# Shaping a nanobody against 4a-hydroxytetrahydrobiopterin dehydratase

A surface that mixes acidic side chains with exposed hydrophobic ones poses a double problem: a binder must cover the nonpolar groups without stranding charges away from water or a polar partner. The site on 4a-hydroxytetrahydrobiopterin dehydratase from Chromatiales was such a surface, with a carboxylate-rich helix beside a short loop and a strand bearing leucine and phenylalanine. Every structure and binding outcome described here was computed, not measured.

Target sequence: MSDTTDIKLDGWQTQKRPPMLIRRFEFEDYDQTRDFLDRLAEASEEMGYHPSLQFDRTTVSVNVSPLEETLGDLEVSFARKADELAGQTQEG

Starting nanobody (VHH): ELQLVESGGGLVQAGGSLTVSCAASGRLFSTRHMGWSRQAPGKERELVAVITKRGGAIYADTVKGRFTISRDNAKNTLYLQMNSLKPEDTAMYYCAAAERPLHYPDYWGQGTQVTVSG

Residues are numbered sequentially along each chain, not by an antibody scheme. Each variant carried one substitution and was compared with the current lead, initially the starting nanobody.

## 1. p.Leu102Tyr

Binder Leu102, in CDR3, rested against Leu37 and Asp38 of the target helix, while its backbone hydrogen-bonded to Arg34 and Asp38. With tyrosine in its place, predicted affinity decreased. No reliable binding pose emerged, but a rigid ring ending in a hydroxyl may have fitted poorly where an aliphatic chain had been.

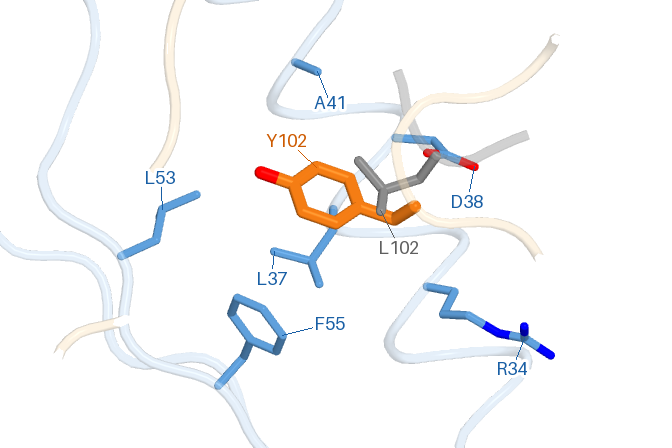
The p.Leu102Tyr substitution, with the old side chain in gray, the new one in orange and target residues including Arg34, Leu37, Asp38 and Phe55 in blue. Here and below, any dashes link polar atoms that lie close in one sampled model; the text counts only contacts that most of the models share.

## 2. p.Thr52Ser

In CDR2, binder Thr52 lay against target Glu45 and formed a hydrogen bond with it. The serine variant ranked far worse, and its placement on the target was uncertain. Serine keeps the hydroxyl but lacks the methyl group, which suggested that threonine's branching helped to aim the hydroxyl at the carboxylate.

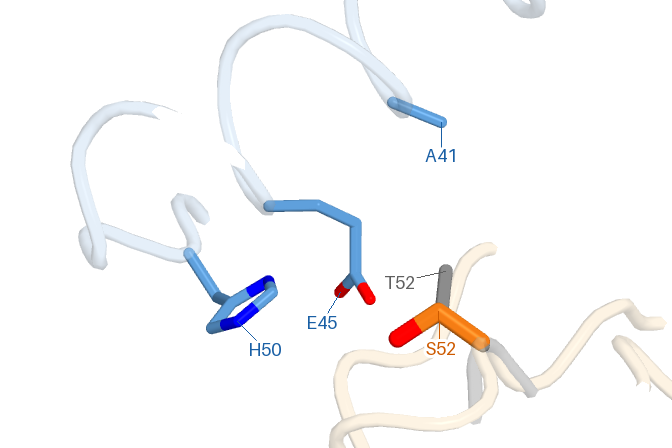
The p.Thr52Ser variant overlaid on the lead's pose, near target Ala41, Glu45 and His50.

## 3. p.His103Asn

Asparagine replaced binder His103, a CDR3 residue hydrogen-bonded to target Asp38. The change was predicted to be strongly deleterious and left no dependable model of the complex. Asparagine can also donate hydrogen bonds, so the reach or shape of the imidazole ring may have mattered more than polarity alone.

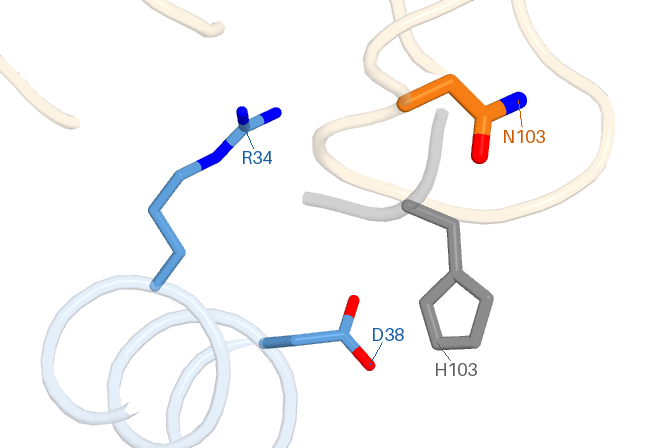
Target Arg34 and Asp38 beside p.His103Asn, superimposed on the lead's pose.

## 4. p.Gly56Lys

Binder Gly56, in CDR2, only grazed His50 in the target loop. With lysine there, the nanobody was expected to be a much weaker binder. Its contacts could not be assigned with confidence. One possibility was that the charged tip found no partner at this spot, despite the acidic helix nearby.

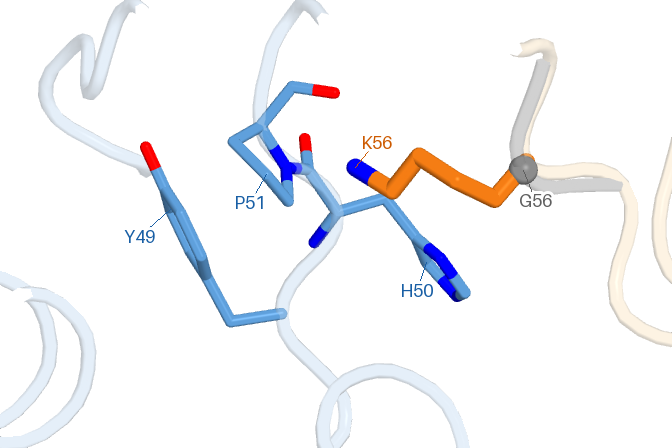
The p.Gly56Lys variant placed on the lead's pose, with target Tyr49, His50 and Pro51.

## 5. p.Pro101Arg

Pro101 in the binder's CDR3 sat against Ala41 and Glu42 of the target helix. Substituting arginine sharply decreased predicted affinity, and no clear pose was found. Arginine might seem suited to a neighbouring glutamate, but proline restricts the backbone, and losing that restraint probably outweighed any charge attraction.

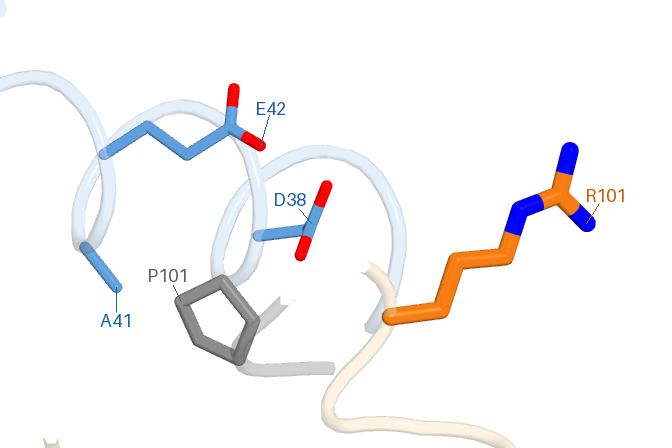
An overlay of p.Pro101Arg on the lead's pose, showing target Asp38, Ala41 and Glu42.

## 6. p.Arg100Met

Binder Arg100, also in CDR3, formed salt bridges with target Asp38 and Glu42. The variant with methionine ranked worse. Although its binding geometry was unresolved, the chemistry offered a likely reason: methionine retains a long, flexible chain but has no positive charge to pair with carboxylates.

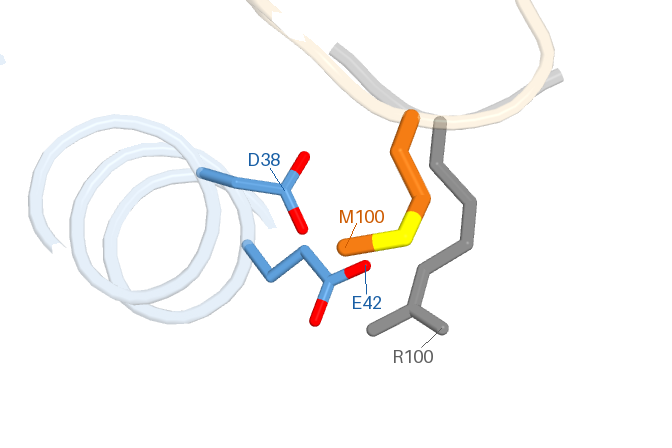
Target Asp38 and Glu42 with p.Arg100Met, aligned to the lead's pose.

## 7. p.Leu102Trp

Tryptophan was substituted for binder Leu102, the residue lying against target Leu37 and Asp38. Predicted affinity fell steeply, with no trustworthy pose. The penalty exceeded that for tyrosine, consistent with a space beside the helix that became harder to fit as the aromatic group grew.

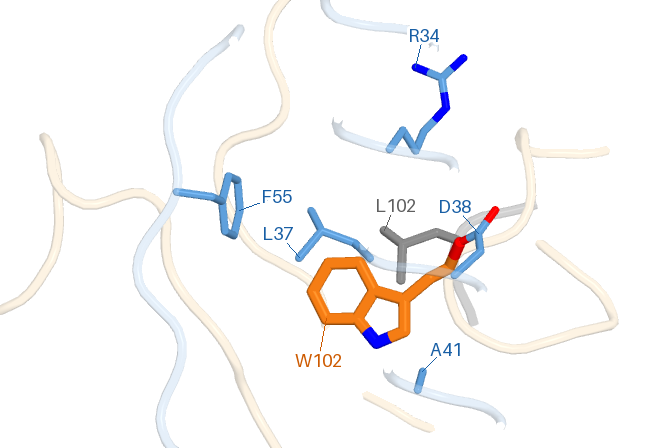
The p.Leu102Trp substitution among target Arg34, Leu37, Asp38, Ala41 and Phe55.

## 8. p.Pro101Ser

Binder Pro101, in contact with target Ala41 and Glu42, was changed to serine. This variant ranked far below the current lead and could not be placed reliably. Since a small side chain fared poorly, as arginine had, the likelier common cause was the loss of proline's ring and its hold on the loop.

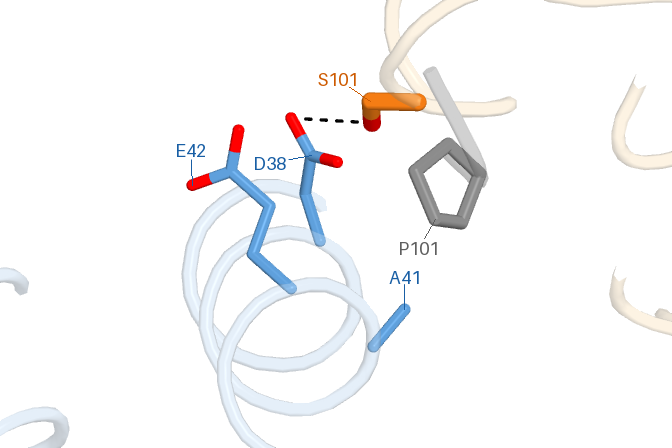
A close view of p.Pro101Ser with target Asp38, Ala41 and Glu42.

## 9. p.Arg100Gly

Glycine removed the whole side chain of binder Arg100, the salt-bridge partner of target Asp38 and Glu42. A far weaker binder was expected, and the complex was poorly defined. Beyond deleting the charge, as methionine had, glycine gave up side-chain bulk and may have loosened CDR3, which would explain the larger penalty.

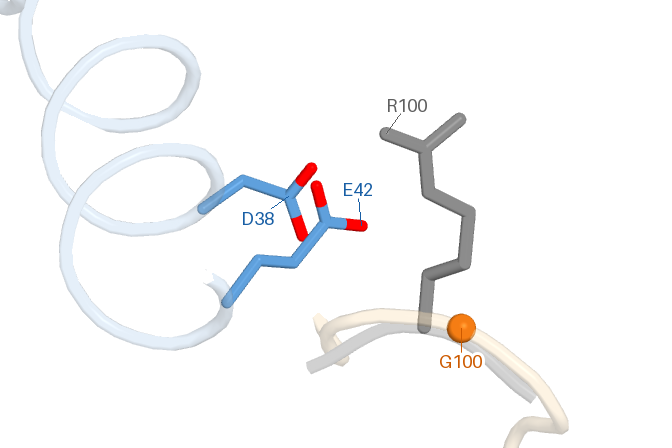
The p.Arg100Gly variant superimposed on the lead's pose, beside target Asp38 and Glu42.

## 10. p.Ala57Thr

Binder Ala57, in CDR2, had no consistent contact with the target. Replacing it with threonine was predicted to be beneficial, and this variant became the current lead.

Thr57 made only glancing contact with target Pro51 and Leu53, too little to explain the gain. Because beta-branched residues favor extended backbones, it may have steadied this stretch of the binder.

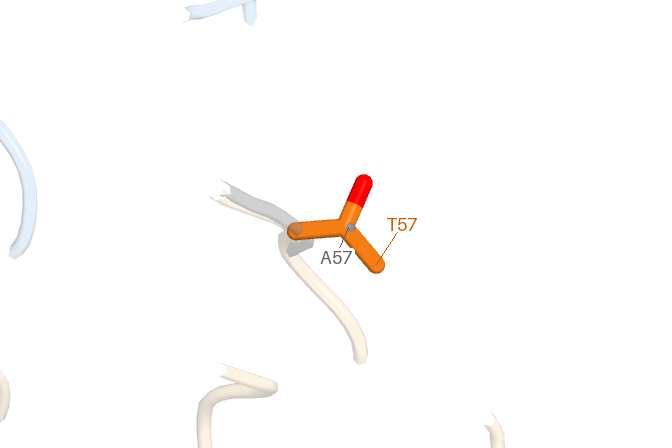
The p.Ala57Thr substitution, with no target residue near enough to be drawn.

## 11. p.Leu102Met

On the Thr57 background, methionine replaced binder Leu102, which had leaned on target Leu37 and Asp38. Predicted affinity increased, and the substitution was carried forward.

Met102 touched target Arg34, Leu37, Asp38 and Phe55 and kept the backbone hydrogen bond to Asp38. Its unbranched, flexible chain apparently spanned helix and strand in a way that leucine and the aromatic residues could not. The gain came despite losses elsewhere: binder Thr52 and Pro101 no longer nestled against target Glu45 and Glu42, respectively, and binder Lys64 lost a hydrogen bond to target Ser52.

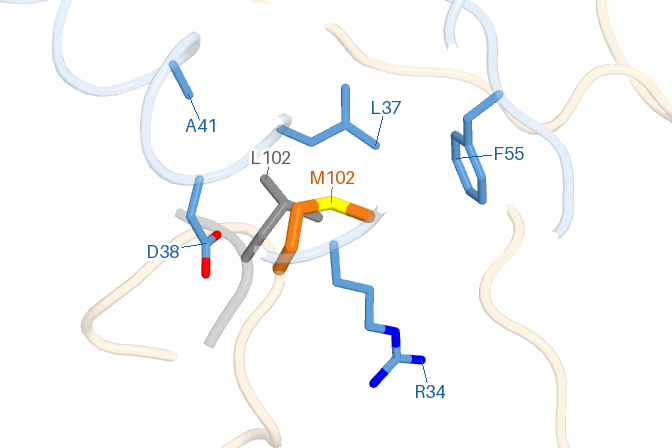
Target Arg34, Leu37, Asp38, Ala41 and Phe55 around p.Leu102Met.

## 12. p.Ile58Val

In the current lead, Ile58 of CDR2 met the target's hydrophobic Leu37, Leu53 and Phe55. Shortening it to valine was predicted to be highly deleterious. Val58 still touched Leu53 and Phe55 on the strand but no longer reached Leu37 on the helix. Isoleucine's extra carbon therefore seemed to fill an important gap between the two.

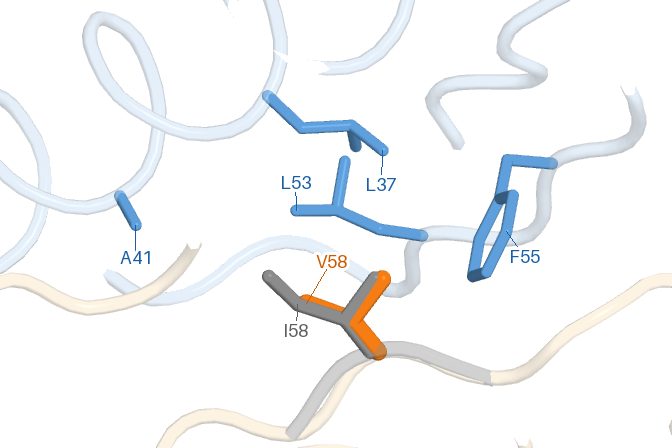
The p.Ile58Val substitution facing target Leu37, Ala41, Leu53 and Phe55.

## 13. p.Met102Asn

Binder Met102, which contacted target Arg34, Leu37, Asp38 and Phe55, was exchanged for asparagine. The variant ranked much worse and gave no convincing pose. A short, polar amide was probably unable to cover Leu37 and Phe55, which offer little to replace its hydrogen bonds with water.

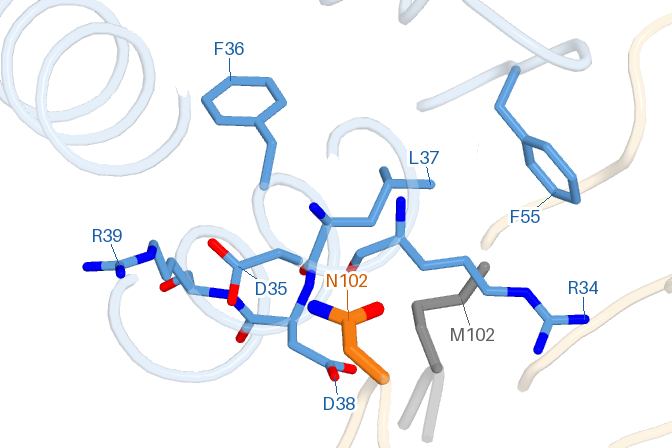
An overlay of p.Met102Asn on the lead's pose, with target Arg34 through Arg39 and Phe55.

## 14. p.Met102Glu

Glutamate, similar in length to methionine, took the place of binder Met102 between the target helix and Phe55. Predicted affinity decreased greatly, and the binding mode was uncertain. Length alone seemed insufficient: a carboxylate here would be costly to bury and could be repelled by target Asp38.

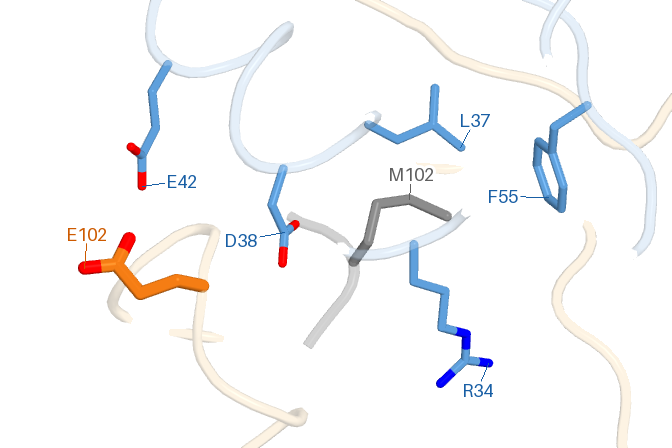
The p.Met102Glu variant aligned to the lead's pose, near target Arg34, Leu37, Asp38, Glu42 and Phe55.

## 15. p.Arg54Gly

Binder Arg54, in CDR2, lay alongside target Glu45 and was linked to it by a backbone hydrogen bond. The glycine variant was expected to be a stronger binder and became the current lead.

The backbone bond survived, and binder Arg100 regained a salt bridge with target Asp38 that had been present in the starting design. The Arg54 side chain thus appeared dispensable, and glycine may have let the CDR2 turn settle more comfortably. An arginine near an acid is not necessarily contributing a useful salt bridge.

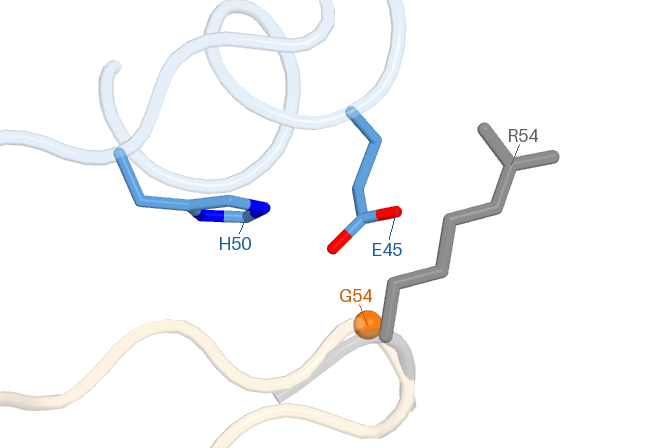
A close view of p.Arg54Gly with target Glu45 and His50.

## 16. p.Gly56His

Histidine was introduced at binder Gly56, which still only brushed target His50. This variant ranked far worse than the current lead.

His56 pressed against His50 and hydrogen-bonded to it. However, binder Gly54 and Tyr59 lost backbone hydrogen bonds to target Glu45 and Leu53, respectively, and binder Ile58 lost touch with target Leu37. Accommodating the polar ring seemingly displaced its neighbours, at a cost greater than the local gain.

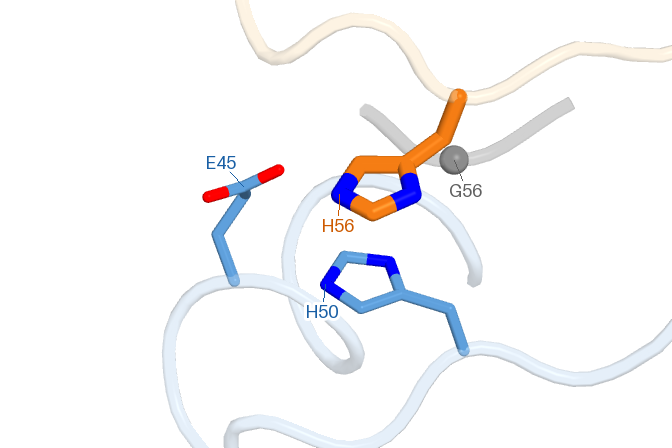
Target Glu45 and His50 next to p.Gly56His.

## 17. p.Met102Leu

Binder Met102, spanning target Arg34, Leu37, Asp38 and Phe55, was returned to leucine with Gly54 and Thr57 in place. The reversion was predicted to be strongly deleterious.

Leu102 retained contact with Arg34 and Leu37 and the backbone bond to Asp38, but it no longer lay against Asp38 or Phe55. Closer contacts of binder Arg100 with target Asp38 and binder Pro101 with target Ala41 did not compensate. This supported the inference that methionine's advantage lay in reaching the strand.

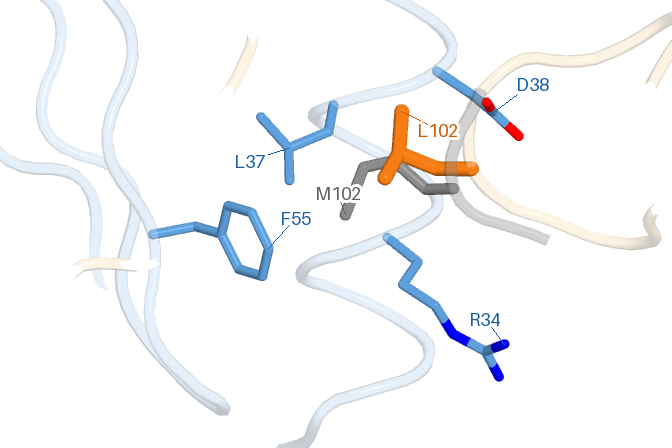
The p.Met102Leu substitution beside target Arg34, Leu37, Asp38 and Phe55.

## 18. p.Gly56Leu

Leucine replaced binder Gly56, whose only contact was a faint one with target His50. Predicted affinity increased, making this variant the current lead.

Leu56 settled against target Ala41, His50, Pro51 and Leu53, although the backbone hydrogen bond between binder Gly54 and target Glu45 disappeared. The largely nonpolar patch offered a reason for all the results at this position: there was apparently room for a side chain, but a hydrocarbon suited it where charged lysine and polar histidine did not.

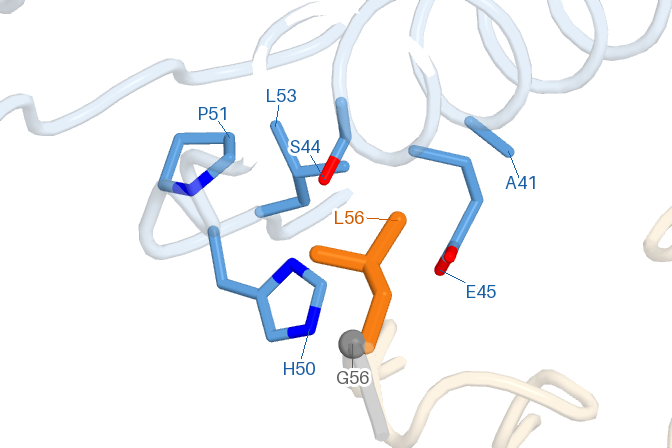
Target Ala41, Ser44, Glu45, His50, Pro51 and Leu53 around p.Gly56Leu.

## 19. p.Pro101Tyr

By this point, binder Pro101 only skimmed target Asp38 and Ala41. With tyrosine there, the nanobody was expected to be a much weaker binder, and no reliable pose was obtained. Such light contacts hardly explained the penalty. As with arginine and serine, the result pointed to a role for proline in shaping CDR3.

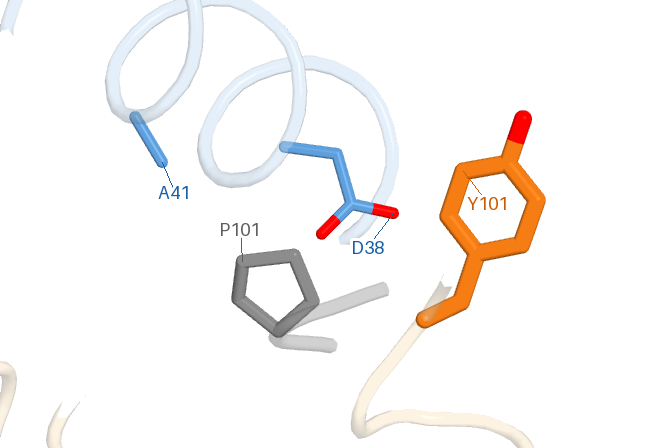
The p.Pro101Tyr variant overlaid on the lead's pose, with target Asp38 and Ala41.

## What the target asked of a binder

The best design was variant 18, which combined p.Arg54Gly, p.Gly56Leu, p.Ala57Thr and p.Leu102Met. It ranked far better than the starting nanobody, and its interface was predicted with confidence.

Final sequence: ELQLVESGGGLVQAGGSLTVSCAASGRLFSTRHMGWSRQAPGKERELVAVITKGGLTIYADTVKGRFTISRDNAKNTLYLQMNSLKPEDTAMYYCAAAERPMHYPDYWGQGTQVTVSG

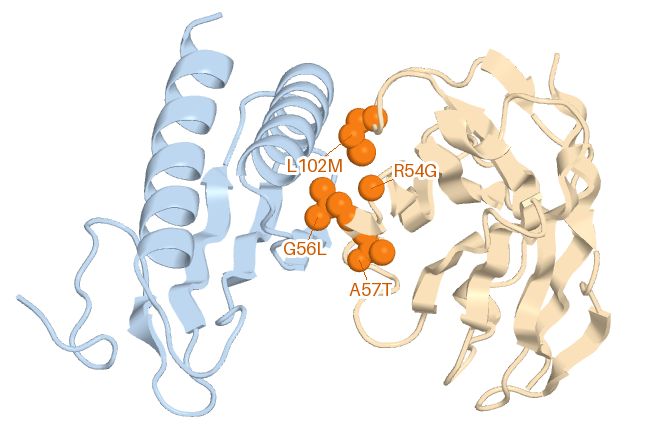
The whole final complex, with the target in pale blue, the binder in pale orange and the side chains that differ from the start as orange spheres.

The predictions favored nonpolar, nonaromatic side chains that bridged the target's helix and strand. Binder Leu56 covered the patch from target Ala41 to Leu53, Ile58 joined target Leu37 to Leu53 and Phe55, and Met102 stretched from the helix to Phe55. The binder's framework residues Leu47, Ala60 and Asp61 also gathered around Phe55, and its Tyr59 and Asp61 made backbone hydrogen bonds to the strand, although none of these positions was varied.

Along the acidic helix, the predictions favored keeping binder Thr52 to hydrogen-bond with target Glu45 and a positive Arg100 to pair with target Asp38. Binder His103 was preferred to asparagine in the starting design, though it was not among the final contacts. Gly54, Thr57 and Pro101 were also favored in the binder, probably for their effects on loop shape.

The changes to avoid, according to the predictions, were aromatic, polar or acidic residues at binder position 102, or a return to leucine there; lysine or histidine at 56; and loss of the proline at 101 or the arginine at 100. Even trimming a single carbon from Thr52 or Ile58 carried a large predicted cost.